Engineer: Which surface of the target does this binder cover? The target is a dihydroorotase chain from Polaribacter, possibly one domain of it, and the binder is a nanobody.
Target sequence: MKSYLITVLIVLGSLSLNAQETKIEVKKGDIFEIVKPSGNNYKHINFPRKNIILKKGGVLTNQTVNGKEVIVTKVTKKNNGSTKIKVKPTDGTGFYKVIKSVSINFEEAIKSGEIRVKEDS
Starting binder sequence: QVQLVESGGGLVQAGGSLRLSCAASGRTFSIRIMGWFRQAPGKEREFVAAIILKINFPYYADSVKGRFTISRDNAKNTVYLQMNSLKPEDTAVYYCAADRDSLPTEFIERPDYWGQGTQVTVSS

Predicted starting complex, target first:
Amino acid sequence: MKSYLITVLIVLGSLSLNAQETKIEVKKGDIFEIVKPSGNNYKHINFPRKNIILKKGGVLTNQTVNGKEVIVTKVTKKNNGSTKIKVKPTDGTGFYKVIKSVSINFEEAIKSGEIRVKEDS
Amino acid sequence: QVQLVESGGGLVQAGGSLRLSCAASGRTFSIRIMGWFRQAPGKEREFVAAIILKINFPYYADSVKGRFTISRDNAKNTVYLQMNSLKPEDTAVYYCAADRDSLPTEFIERPDYWGQGTQVTVSS
């Protein structure tokens, strides 16, 4: 029983070490670019519903957000291992002109291509 | 101007493990994604795993999730593929690949640079 438990711990420890080495590295101040939505609308960027944007006097075209550079203002790691980030436009404008910040489901947004790491040009 | 060199391939029994390495050299400052593809005899080359280097973000083909782990060595421009619980269907030539764009879908479709490949053979 003890030797079996030691063997299981070694295997689990090895997997844990590999997972730690691949731990996602996102922090406050990181820069991303909003790209195109993965469907008709962005699925992993949590923009407000259209009626809320309109009530604030906003503009409802995705052209106002596609290509926008954003900076991370907060990172929240959830118990299930997923990451939520809060971002705002780096240019001081709003999303759809009026929305100052939004949250992003980080892993899904990256994997789907809705955001990308900002590249040095 | 980027060279990719794979190592660590070989023959292993089913259920066993191997670790592949890919070392990048040349103008590596422009590389944003590194990863692995494989090609089995008579089949098309398929995506296996990749990592977005700046954010240390790994992603995998469904067929290898939970068995394979990609990681990187920040000091050496090197990525590793730890392959556990290997099956005969994992037998293939494994290719390292790299891309200057940070979009996962573009890496899967057409990476910029390729290595020469390393053979992995899993016996039953």

Analyst: It covers a loop at Thr22 to Glu25, the neighbouring strand residue Phe32, a helix from Phe106 to Ser112, and the C-terminal stretch from Arg116 to Ser121. Greasy side chains such as Ile24, Phe32, Ile110 and Val117 sit among charged ones: Lys23, Lys111, Arg116 and Lys118 are positive, Glu25, Glu107 and Glu119 negative. Numbering runs sequentially along each chain, not by an antibody scheme. In the starting binder, CDR2 lies over the loop and helix, and CDR3 reaches the C-terminal stretch. Everything here, structures and outcomes alike, is what a structure prediction model expects, not a measurement, and real binding may differ.

Engineer: The start is the first incumbent. Mutant one is I55T/F57M, both in CDR2. Ile55 shares a backbone-to-backbone hydrogen bond with target Glu25 and packs against Phe32, Phe106, Ile110 and Val117; Phe57 covers Ile24, Glu107, Ile110 and Lys111. Is it an improvement over the incumbent?

Analyst: No, it's a large step backward, by prediction. The model no longer places either residue reliably, so there are no new contacts to read. Thr55 is smaller and more polar than isoleucine, which probably suits that greasy pocket poorly, but the two substitutions can't be separated. The incumbent stays.

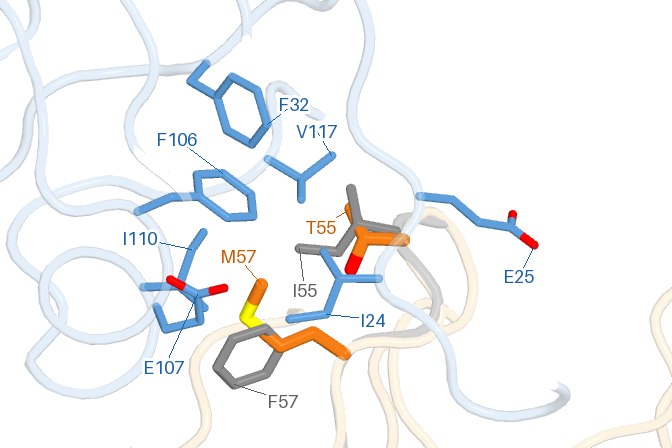
I55T/F57M laid onto the earlier design's pose, near target Ile24, Glu25, Phe32, Phe106, Glu107, Ile110 and Val117; old side chains are gray, new ones orange and the target's residues blue. Here and below, any dashes link polar atoms that lie close in one sampled model; only those that persist from model to model count as bonds in the text.

Engineer: Next is D101S in CDR3. Asp101 forms a salt bridge with target Arg116, but its negative charge also lies close to Glu119. Does the substitution weaken or strengthen the grip?

Analyst: It is predicted to strengthen it. Ser101 itself makes only slight contact with Glu119, while neighbouring Ser102 gains a hydrogen bond to Glu119. Pro104 loses its packing on Ile110. Relief from the like charges may outweigh the lost salt bridge. D101S is carried forward in the new incumbent.

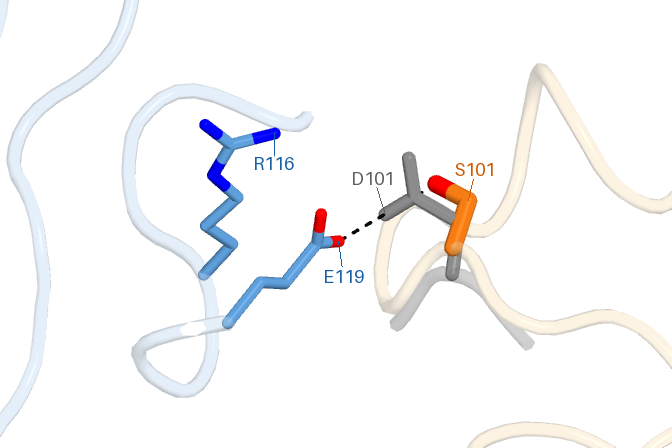
D101S beside target Arg116 and Glu119.

Engineer: On that background, take R100S/L103F, also in CDR3. Arg100 only grazes target Glu119, whereas Leu103 packs on Gly113 and Arg116. Does the pair help or harm binding?

Analyst: It harms it badly, the model expects. Ser100 has no steady contact, and Phe103 shifts to Val35 and Arg116, leaving Gly113. Ser102 also loses its hydrogen bonds to Glu119. Phenylalanine's extra bulk may disturb the fit, though Ser100 could share the blame. The incumbent is unchanged.

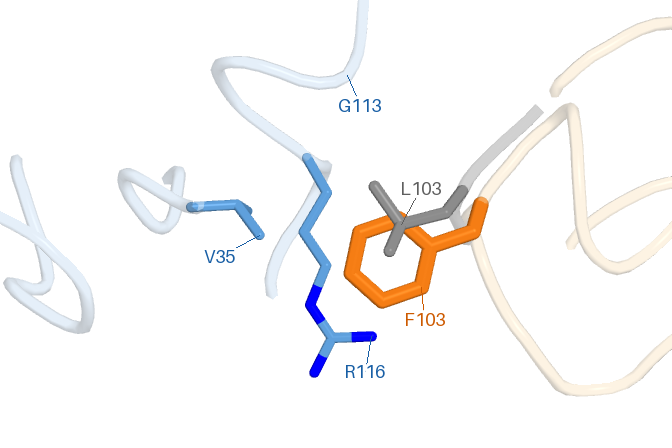
L103F near target Val35, Gly113 and Arg116.

Engineer: Now S102D. The Ser102 side chain hydrogen-bonds to the backbone of target Val117, and the residue also packs on Glu119 and hydrogen-bonds to it. How does this mutant bind compared with the incumbent?

Analyst: Much more weakly, by prediction. Asp102 gains a salt bridge with Arg116, and elsewhere Arg32 pairs with Glu119 and Pro104 packs on Ile110. Even so, Asp102 puts a negative charge close to Glu119 and loses serine's hydrogen bonds, a likely reason for the drop. Ser102 stays.

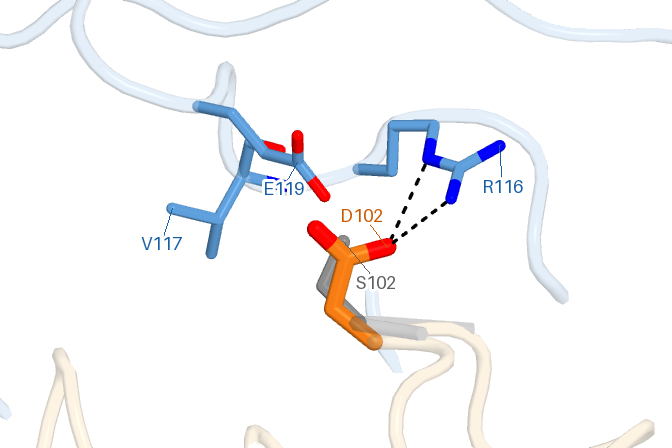
S102D beside target Arg116, Val117 and Glu119.

Engineer: In CDR1, R32Y replaces an arginine that packs on target Glu119. Is that mutant an improvement on the incumbent?

Analyst: Yes, a predicted improvement. Tyr32 packs on both Val117 and Glu119, and its side chain hydrogen-bonds to the backbone of Asp120. An aromatic ring with a polar end plausibly suits this mixed patch. Separately, binder Lys65 no longer sits close to the like-charged Lys111. R32Y joins D101S in the incumbent.

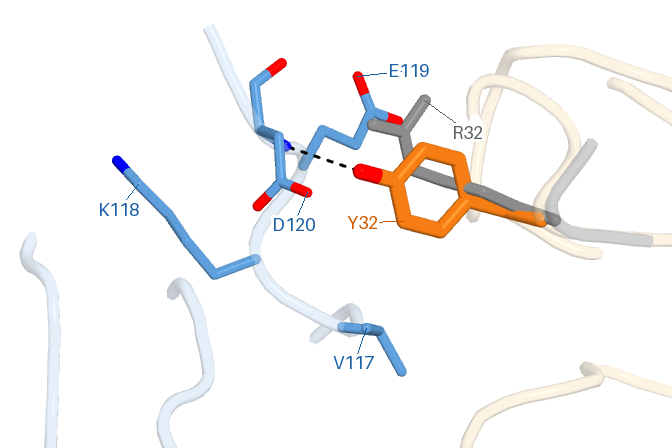
R32Y near target Val117, Lys118, Glu119 and Asp120.

Engineer: Consider S102Y. Ser102 still hydrogen-bonds through its side chain to the Val117 backbone, and it packs on Val117 and Glu119 while hydrogen-bonding to the latter. Does tyrosine weaken or strengthen the grip?

Analyst: It weakens it greatly, according to the model, which finds no reliable placement for Tyr102. The side chain can still hydrogen-bond, so size is the likelier problem: it is far larger than serine at a close contact. The incumbent keeps Ser102.

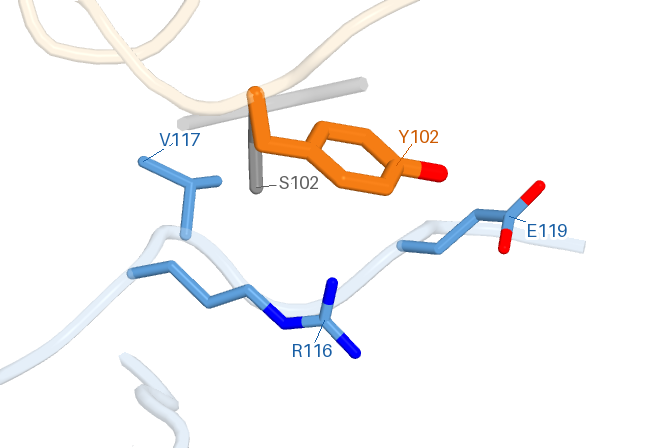
S102Y beside target Arg116, Val117 and Glu119.

Engineer: Back in CDR2, F57D alters the phenylalanine that packs on target Ile24, Glu107 and Ile110. Does it help or harm?

Analyst: It harms binding severely, by prediction, and Asp57 has no dependable position. A small, negatively charged side chain is probably a poor replacement for a greasy ring beside Ile24 and Ile110, with Glu107 also negative. Phe57 remains.

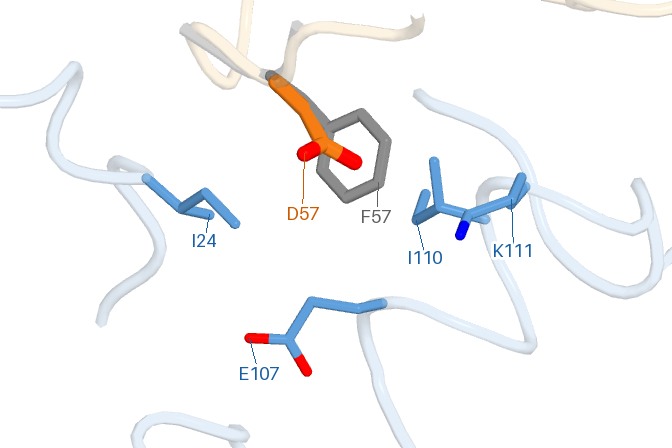
F57D laid onto the earlier design's pose, near target Ile24, Glu107, Ile110 and Lys111.

Engineer: The next mutant is S30R/T105H, joining CDR1 and CDR3. Ser30 has no steady contact with the target, and Thr105 merely brushes Lys111. How does it bind relative to the incumbent?

Analyst: More tightly, the model predicts. The Arg30 side chain hydrogen-bonds to the backbone of Ser121, and His105 lightly touches Lys111 and Ser112. Arg30's longer, polar side chain may add useful reach, but the pair was judged together, so neither gets sole credit. Both enter the incumbent, alongside D101S and R32Y.

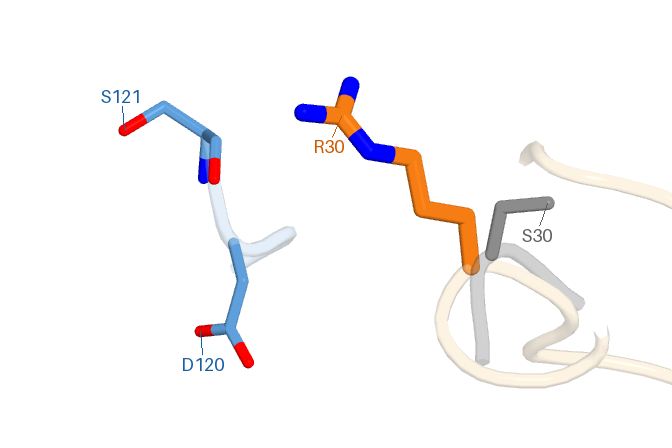
S30R near target Asp120 and Ser121.

Engineer: With those in place, look at N56I in CDR2. The Asn56 side chain hydrogen-bonds to the backbone of target Lys23, and the residue packs on Glu25. Is isoleucine an improvement?

Analyst: No, it's a predicted step backward. Ile56 packs on Thr22, Lys23 and Glu25, yet it cannot replace asparagine's side-chain hydrogen bond, which may explain the loss. The framework's Arg72 also drops its salt bridge with Glu25. Asn56 is kept.

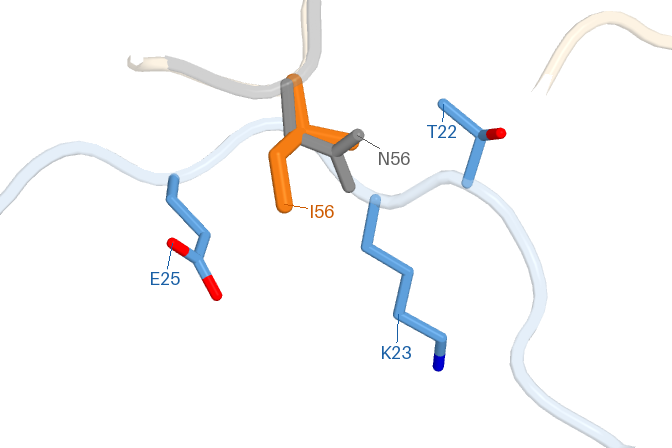
N56I beside target Thr22, Lys23 and Glu25.

Engineer: Then P104D, in CDR3. Pro104 lightly touches target Ile110 and Lys111. Is the grip weakened or strengthened?

Analyst: Weakened, and by a wide margin in the prediction. Asp104 only grazes Ile110. Tyr59 gains packing on Lys111 and Ser102 a hydrogen bond to Arg116, but Arg30 loses its bond to Ser121, and Tyr32 its contacts with Glu119 and Asp120. The local change is too small to explain so large a drop; those more distant losses may contribute. Pro104 stays.

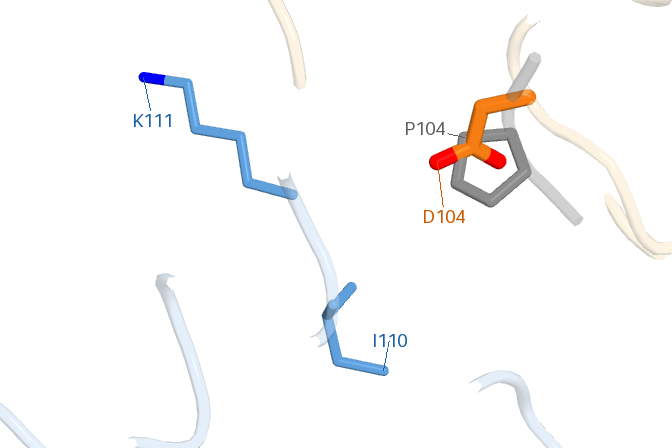
P104D near target Ile110 and Lys111.

Engineer: What of Y32R in CDR1? Tyr32 packs on target Val117 and Glu119, with a side-chain hydrogen bond to the Asp120 backbone. Does arginine help or harm here?

Analyst: It harms binding, by prediction. Arg32 packs on Glu119 alone. Arg30's bond to Ser121, Arg72's salt bridge with Glu25 and Ser102's packing on Val117 also disappear. Arginine's charge suits Glu119, but it probably doesn't make up for the aromatic packing on Val117. The incumbent retains Tyr32.

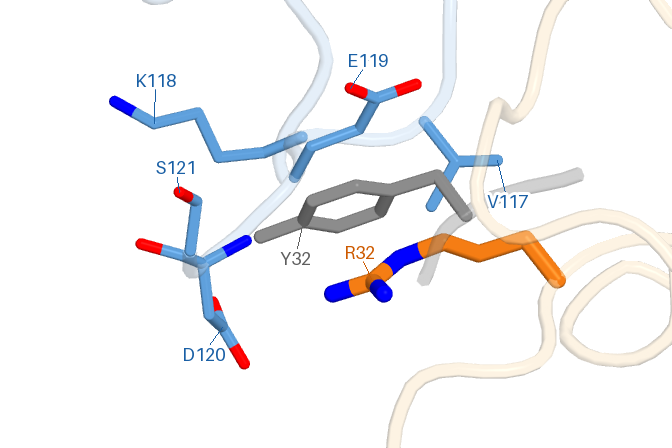
Y32R near target Val117, Lys118, Glu119, Asp120 and Ser121.

Engineer: L103V trims the CDR3 leucine that packs on target Gly113 and Arg116. How does this mutant compare with the incumbent?

Analyst: It is expected to bind more weakly. Val103 still packs on Arg116 but no longer on Gly113, and Arg30 loses its hydrogen bond to Ser121. Valine's shorter side chain may simply leave part of the surface uncovered. Leu103 remains.

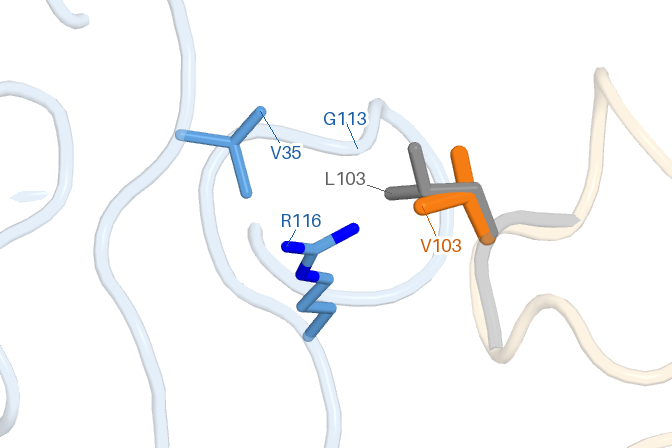
L103V beside target Val35, Gly113 and Arg116.

Engineer: F57L puts another greasy side chain where Phe57 packs on target Ile24, Glu107, Ile110 and Lys111. Is it an improvement over the incumbent?

Analyst: No, the model puts it on par. Leu57 packs on the same four residues, which suggests that a sizeable greasy side chain matters here more than an aromatic ring. With no gain predicted, the incumbent keeps Phe57.

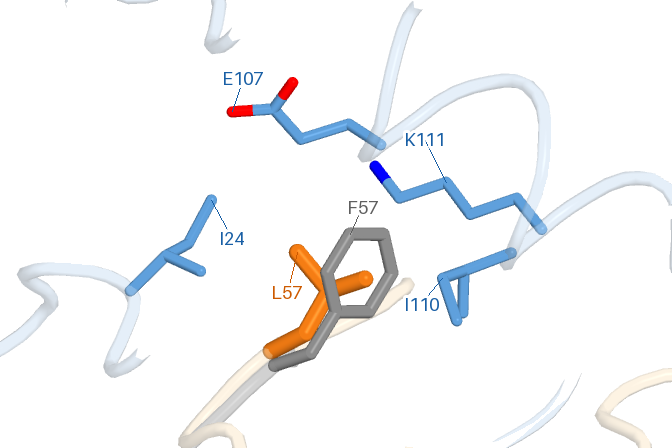
F57L near target Ile24, Glu107, Ile110 and Lys111.

Engineer: And F57P, at that same position, with the same four target residues under Phe57? Does it weaken or strengthen the grip?

Analyst: It weakens it drastically, by prediction, and Pro57 has no reliable placement. Proline is nonpolar, but it is smaller than phenylalanine and restricts the backbone, so it may be unable to fill the same space. Phe57 stays.

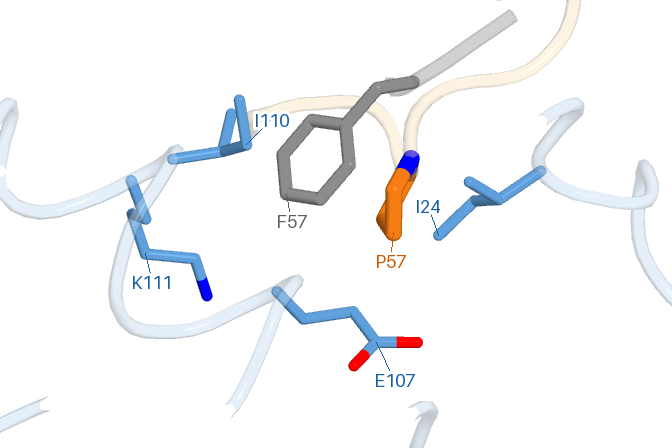
F57P laid onto the earlier design's pose, near target Ile24, Glu107, Ile110 and Lys111.

Engineer: F29S/Y32R changes two CDR1 residues. Phe29 has no steady contact with the target; Tyr32 packs on Val117 and Glu119 and bonds to the Asp120 backbone. Does the pair help or harm?

Analyst: It harms binding, the model expects. Ser29 also lacks steady contact, and Arg32 barely reaches Glu119. The lost tyrosine contacts are a plausible reason, though any part played by Ser29 can't be separated out. The incumbent is unchanged.

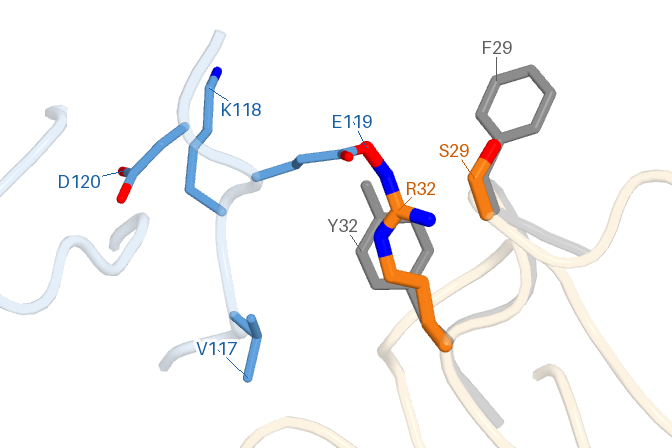
F29S/Y32R near target Val117, Lys118, Glu119 and Asp120.

Engineer: Y32R/H105Y pairs that CDR1 substitution with one in CDR3, where His105 lightly touches target Lys111 and Ser112. Tyr32's contacts are as before. How does the mutant bind?

Analyst: More weakly than the incumbent, by prediction. Arg32 packs only on Glu119, while Tyr105 makes slight contact with Lys36, Ser112 and Gly113. Arg30's bond to Ser121 and Ser102's packing on Val117 are lost too. Losing Tyr32 probably matters, as Y32R alone is also predicted to weaken binding; H105Y's own effect is unknown.

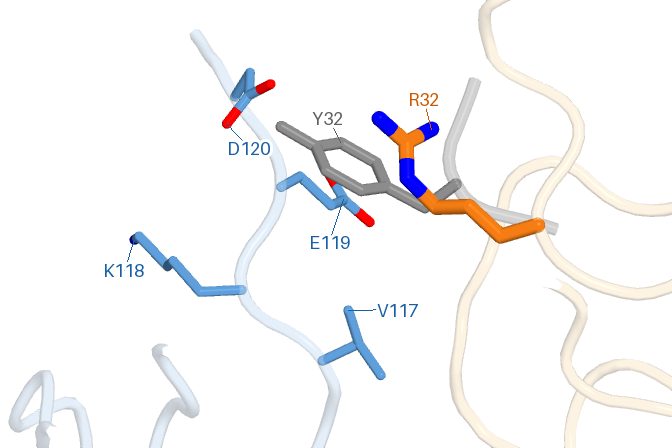
Y32R near target Val117, Lys118, Glu119 and Asp120.

Engineer: Which design finishes as the overall best?

Analyst: The incumbent carrying S30R, R32Y, D101S and T105H, predicted to bind far better than the start.
Final binder sequence: QVQLVESGGGLVQAGGSLRLSCAASGRTFRIYIMGWFRQAPGKEREFVAAIILKINFPYYADSVKGRFTISRDNAKNTVYLQMNSLKPEDTAVYYCAADRSSLPHEFIERPDYWGQGTQVTVSS

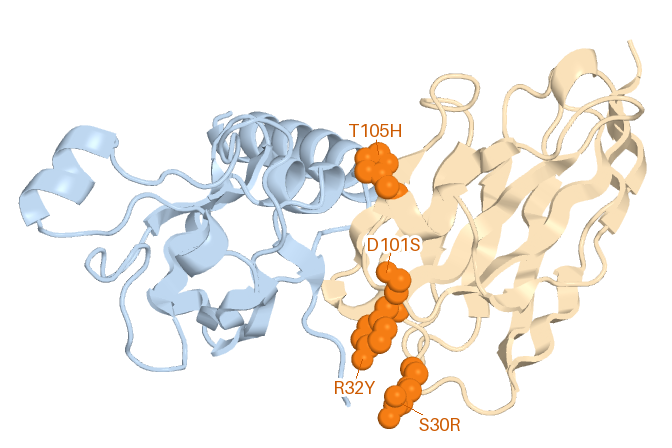
The whole final complex, with the target pale blue, the binder pale orange and the side chains that differ from the start shown as orange spheres.

Engineer: So what does this target want from a binder?

Analyst: The predictions favor a greasy CDR2 centre. Position 57 wants a sizeable nonpolar side chain: phenylalanine and leucine are level, while aspartate and proline fare badly. Ile55 fills the pocket around Phe32, Phe106, Ile110 and Val117, though its only test was shared with F57M. At 56, asparagine's hydrogen bond is favored over isoleucine's extra packing.

Towards the C-terminal stretch, tyrosine is favored over arginine at 32, and small, uncharged serine at 102, where both aspartate and tyrosine do badly. Leucine suits 103: valine is worse, and phenylalanine fails alongside R100S. Near Glu119, avoid adding negative charge, since serine beats aspartate at 101 even at the cost of a salt bridge. Keep Pro104 over aspartate, though the contacts don't fully say why. Arg30 and His105 are favored only as a pair, so their separate worth remains open.